# Reading a minibinder's interface with a four-helix bundle

Our target is a bacterial four-helix bundle protein, or possibly one domain of it.

Target sequence: MRDFRSLDVWRKSHALTLQIHRLTEAFPKAESAGLGGTMRRWSANMTMKIAEACGRDTPFDYVASLRQSRGFATELEYQLLLARDLTFLVEGSYDPIQNDLVEVRKMLTGLIRSQAV

Starting minibinder, 79 residues: MTLEEKLEKAFNLAVELMRRQRSGDTSEANQAKIAELKAQIGEVLALMTPDEREEFRALMMEAFGEEFEEDIEDIMSLN

In silico complex, binder last:
């Protein structure tokens, strides 16, 4: 069983989860419990599914867990866009976090493809 | 078999098949194992509906990508 803490994608996803928690603290109070709560949950699930994949015994289960992580990352991209459009985000925070989410999706795709080798 | 079970079995067999096909191993033992894997995949595909086969194809494309598209199409033809 591989230690998930050694994976670059896990480290980046974990850092993003922490960033989302801090970002959503600045939301209006009602929205921190609403959209902010959803964003915190999705970012945590994205990261947890990578750790779960490392505990899987078959290529199918490994890929399935990573696909689920990528699904959470994709939904989080929408939630981040929505938070920006609703003006909940601190100025300048959207682009860096969006870029990191895209990088995580690319890294997940690369790990999924590594099953052929 | 449930859809999940069919997908899992077919996917795991396909991963092993592709590894052996791309290994450069020309031994009789490897060729025999390749033939066995192809037969096993064909049996699982025969249990799938057209929609289930399309889901399996999508899983394979996501896992391997376009550089393996010919390998994937060869696998899809085993039923």

The binder's first helix gathers around the target's P59 and F60 and reaches its Q115. The third helix and the following loop meet the target's R67, R70, R113, Q115 and A116.

All structures and binding outcomes here are computed, and none has been tested in the laboratory. Each step mutates the best design so far and is compared with it. Only improvements carry forward.

## Step 1

Binder N12 hydrogen-bonds to the backbone of target F60, and binder E62 forms salt bridges with target R67 and R70. Would you say N to Y at position 12, with E to P at 62, pushes predicted affinity up or down?

Down, sharply, and no reliable pose emerges. Proline removes the charge and probably strains helix 3, though the bulky tyrosine may share the blame.

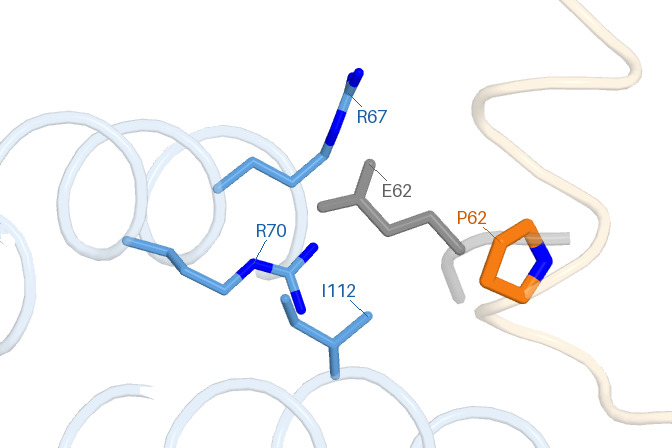
E to P at position 62, overlaid on the earlier pose near target R67, R70 and I112, with the old side chain gray, the new orange and the target blue. These views use one predicted model apiece and draw its polar contacts as dashes; the text counts only contacts that most of the models share.

## Step 2

Binder L7 rests against target F60, while binder R19 hydrogen-bonds to the backbone of target Q115. Do L to R at position 7 and R to K at 19 improve or worsen modeled binding?

They worsen it greatly, leaving the placement uncertain. Arginine may suit the greasy contact poorly, and lysine offers fewer hydrogen-bonding options.

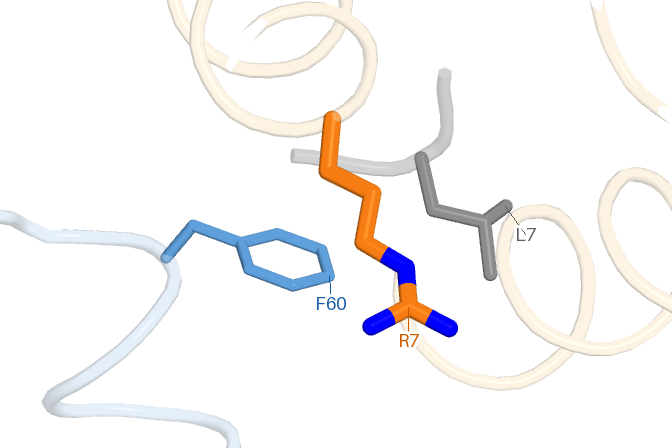
L to R at position 7, beside target F60.

## Step 3

Binder E4 leans on target F60, whose backbone binder N12 holds. What consequence do E to D at position 4 and N to I at 12 have?

Predicted binding becomes much weaker, with no trustworthy arrangement. Aspartate has less reach, and isoleucine's side chain cannot hydrogen-bond.

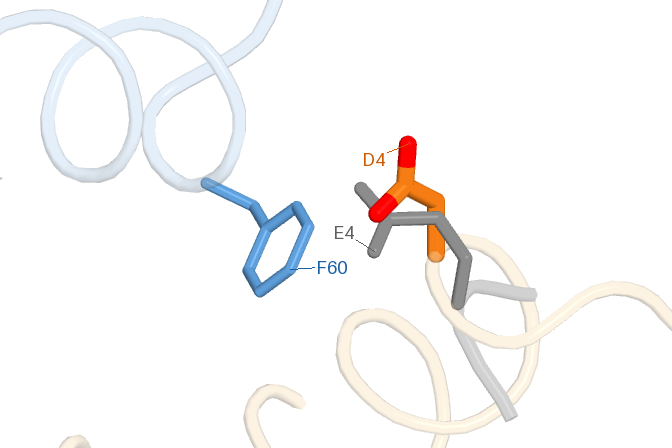
E to D at position 4, beside target F60.

## Step 4

Binder E8 touches target F60 near D61, F11 covers target P59, F60 and V63, and E67 pairs with target R113. Consider E to L at position 8, F to L at 11 and E to Q at 67. Do they raise, lower or preserve predicted binding?

They lower it severely, and the pose is unresolved. Losing a broad aromatic face and a salt bridge could both matter.

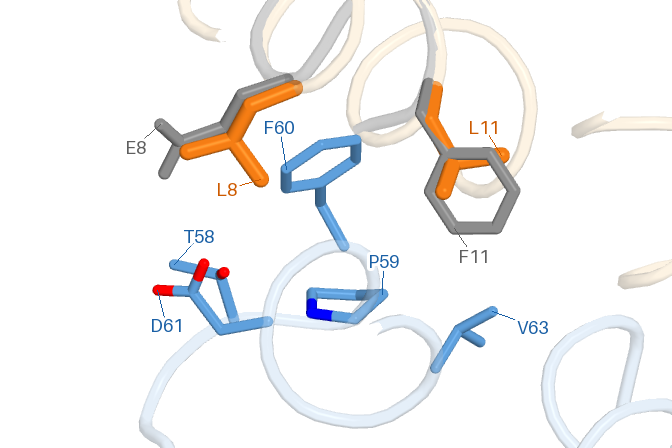
E to L at position 8 and F to L at 11, overlaid on the earlier pose near target P59, F60, D61 and V63.

## Step 5

Binder E8 lies against target F60, close to the likewise negative D61, and binder L59 touches target F60 and R67. What happens with E to K at position 8 and L to Y at 59?

Predicted binding goes up, and both mutations carry forward. Binder K8 forms a salt bridge with target D61 and packs against T58 and F60. Binder Y59 contacts target F60, V63 and R67 and hydrogen-bonds to the backbones of F60 and A64. Turning repulsion into attraction and adding a ring plausibly both help.

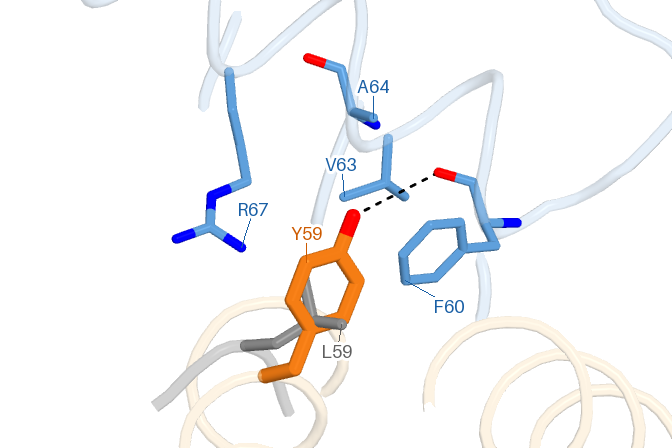
L to Y at position 59, among target F60, V63, A64 and R67.

## Step 6

Binder L7 touches target F60, and binder R19 now hydrogen-bonds to both backbone and side chain of target Q115. Which way do L to I at position 7 and R to Y at 19 push modeled affinity?

Far down, without a dependable pose. Tyrosine may not reproduce arginine's flexible reach, and isoleucine branches closer to the backbone than leucine.

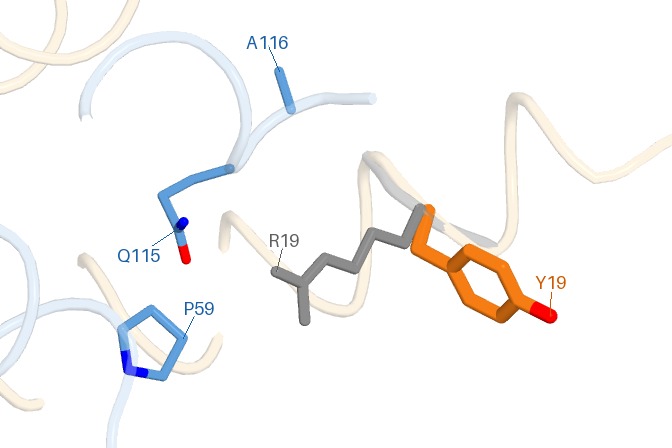
R to Y at position 19, overlaid on the earlier pose near target P59, Q115 and A116.

## Step 7

Binder R22 grazes target A116, and binder F64 packs against it. Can you tell whether R to S at position 22 and F to Y at 64 improve or worsen things?

Predicted binding worsens markedly, and the binder has no clear placement. The added hydroxyl may be unwelcome in a nonpolar contact, although serine could also contribute.

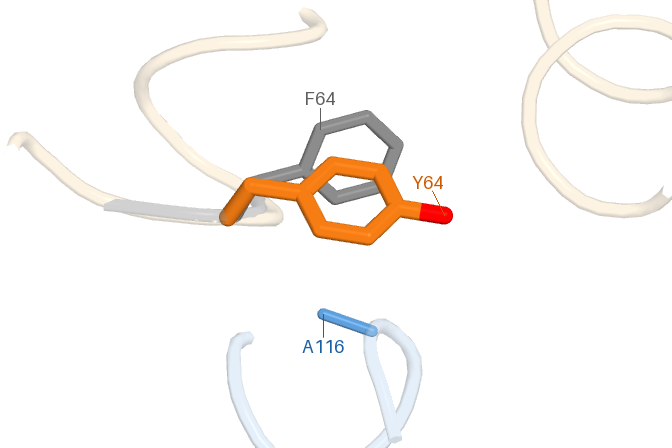
F to Y at position 64, beside target A116.

## Step 8

Binder F64 and F68 both press on target A116. What follows from F to Y at both position 64 and position 68?

Modeled binding becomes much weaker. Binder Y64 still meets target A116, but Y68 only brushes target V117, and binder E62 loses its salt bridge to target R67. This patch seems to prefer plain rings, though neither tyrosine is tried alone.

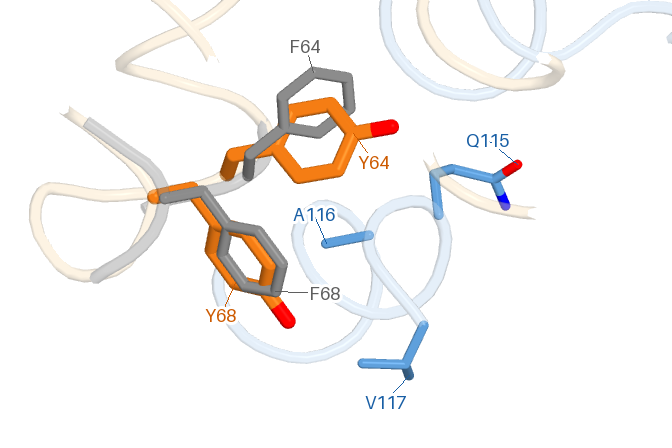
F to Y at positions 64 and 68, near target Q115, A116 and V117.

## Step 9

Binder F11 spans target P59, F60 and V63, and binder R19 holds target Q115. Take F to S at position 11 and R to L at 19. Is predicted binding raised, lowered or preserved?

It is lowered drastically, and no convincing complex forms. Serine likely leaves the hydrophobic patch uncovered, while leucine gives up the hydrogen bonds.

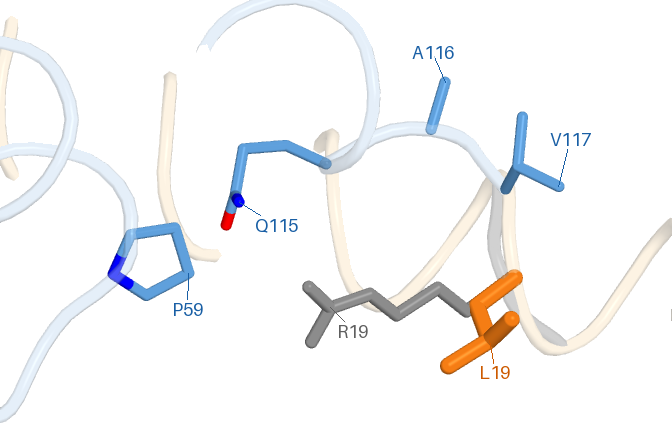
R to L at position 19, overlaid on the earlier pose near target P59, Q115, A116 and V117.

## Step 10

Binder L7 touches target F60, while binder Y59 lies across target F60, V63 and R67 with two backbone hydrogen bonds. What happens with L to W at position 7 and Y to V at 59?

Predicted binding falls steeply, with the pose in doubt. Tryptophan may crowd the site, and valine is probably too short to replace the ring.

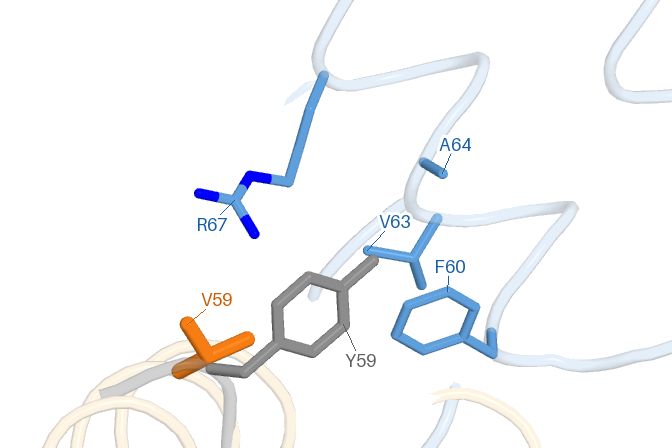
Y to V at position 59, overlaid on the earlier pose near target F60, V63, A64 and R67.

## Step 11

Binder Y59 hydrogen-bonds to the backbones of target F60 and A64, while binder A63 hardly reaches target I112 and R113. Do you expect Y to F at position 59 and A to L at 63 to push affinity up or down?

Up, in the prediction, and both are kept. Binder F59 loses those bonds but still packs on target F60 and R67. Binder L63 now contacts target V63, R67 and I112, and its backbone hydrogen-bonds to R113. Leucine plausibly fills space that alanine leaves empty.

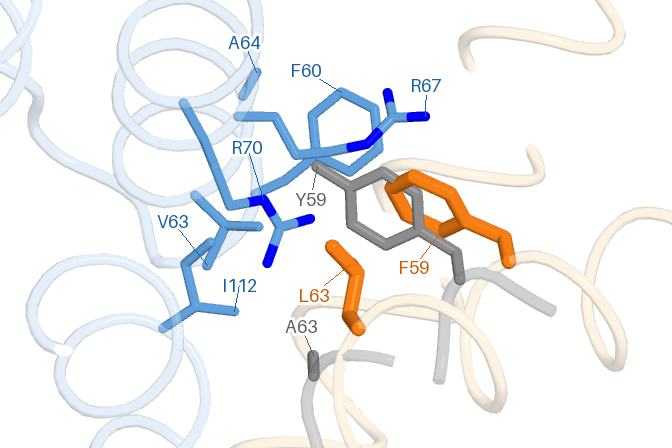
Y to F at position 59 and A to L at 63, among target F60, V63, R67 and I112.

## Step 12

Binder F59 sits against target F60 and R67, while binder T26 and M61 have no lasting target contact. Do T to K at position 26, F to Y at 59 and M to V at 61 improve or worsen modeled binding?

They improve it, and all three carry forward. Binder Y59 packs much as phenylalanine does, without regaining its hydrogen bonds, and K26 and V61 stay off the interface. The contacts do not explain the gain.

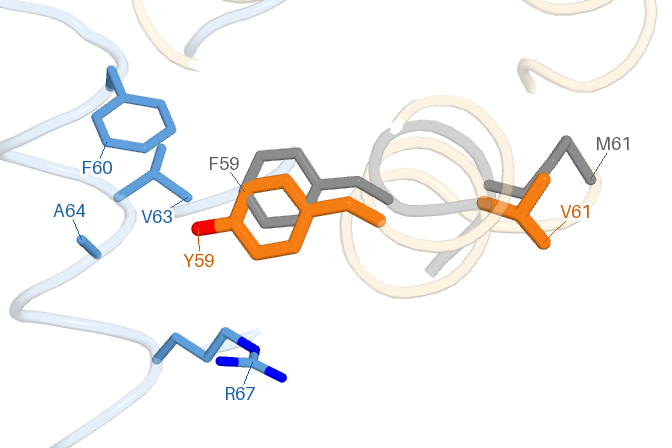
F to Y at position 59 and M to V at 61, with target F60, V63, A64 and R67.

## Step 13

Binder L63 nestles among target V63, R67 and I112, binder F64 meets target R113 and A116, and binder F68 also touches A116. What is the effect of L to F at position 63, F to H at 64 and F to W at 68?

Predicted binding becomes far weaker. Binder F63 keeps target V63 but shifts toward Q115 and A116, H64 scarcely touches the target, and W68 loses steady contact. Larger or more polar side chains apparently disturb the fit.

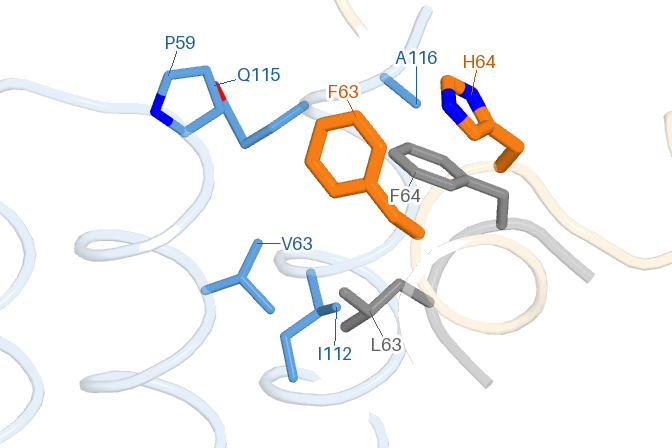
L to F at position 63 and F to H at 64, with the old binder overlaid on the new pose near target V63, I112, Q115 and A116.

## Step 14

Binder Y59 packs on target F60 and R67, and binder E62 pairs with target R67 and R70. Consider Y to T at position 59 and E to D at 62. Do they raise, lower or preserve modeled binding?

They lower it greatly. Binder T59 loses steady contact with the target, and D62 keeps only the salt bridge to target R67. Both replacements seem too short.

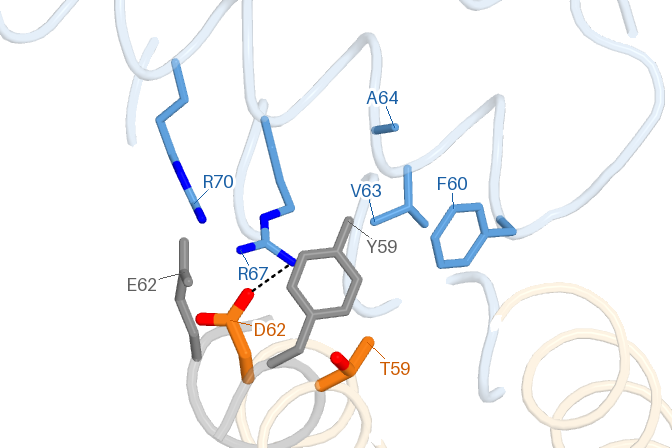
E to D at position 62 and Y to T at 59, near target F60, R67 and R70.

## Step 15

Neither binder E55, in helix 3, nor D74, in helix 4, steadily touches the target. What happens with E to Q at position 55 and D to G at 74?

Predicted binding goes up, and both are retained. Neither new residue makes lasting contact. Binder V15 gains packing against target Q115, while binder R19 loses a hydrogen bond to it. Removing two negative charges may act indirectly, but the cause is unclear.

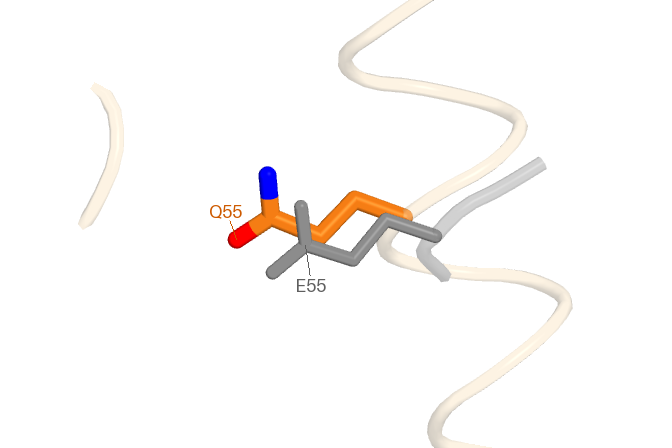
E to Q at position 55, with no target residue close enough to draw.

## Step 16

Binder V15 touches target P59 and Q115, R19 lies along target Q115 and A116, and F64 meets target R113 and A116. Where do V to I at position 15, R to E at 19 and F to A at 64 push predicted affinity?

Far down, with no credible pose. Losing the ring and reversing a charge are both plausible causes, and isoleucine's part is unknown.

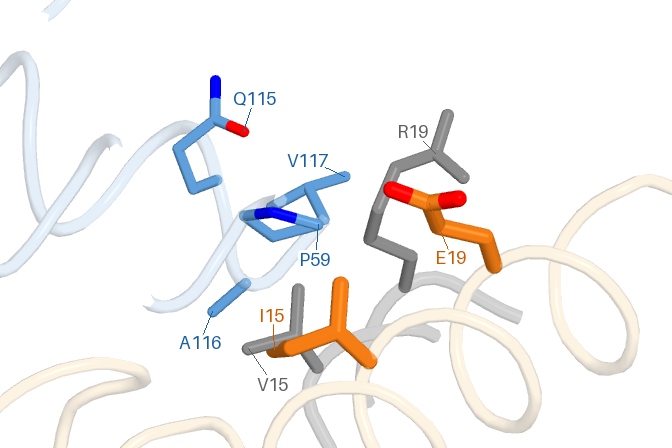
V to I at position 15 and R to E at 19, near target P59, Q115, A116 and V117.

## What this target wants

The best design comes from step 15, with a confidently modeled interface and predicted binding far better than at the start.

Final sequence: MTLEEKLKKAFNLAVELMRRQRSGDKSEANQAKIAELKAQIGEVLALMTPDEREQFRAYMVELFGEEFEEDIEGIMSLN

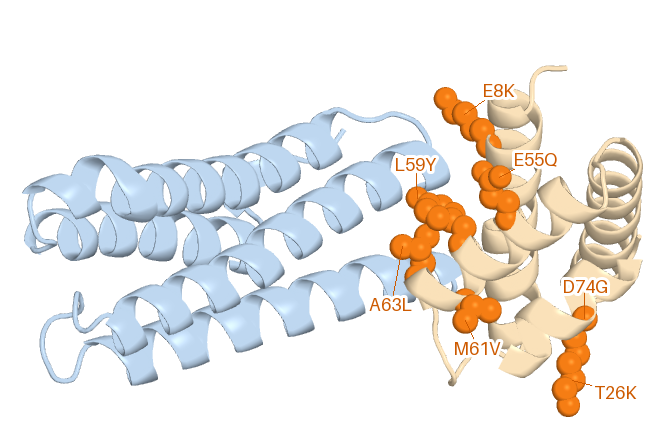
The final complex, with the target pale blue, the binder pale orange and side chains that differ from the start as orange spheres.

Around the target's P59, F60 and V63, the predictions favor binder F11, an aromatic ring at 59, and N12 to hydrogen-bond with the backbone. They favor lysine at binder position 8, opposite target D61, and glutamate at 62, reaching target R67.

Toward the target's I112 through V117, they favor leucine at binder position 63 and phenylalanine at 64 and 68, with V15, M18 and R19 completing the contact around target Q115 and A116.

They discourage small side chains at binder positions 11 and 59, proline or aspartate at 62, polar rings at 64, and replacing L7, N12 or R19. Because every step combines mutations, these preferences for individual positions remain inferences.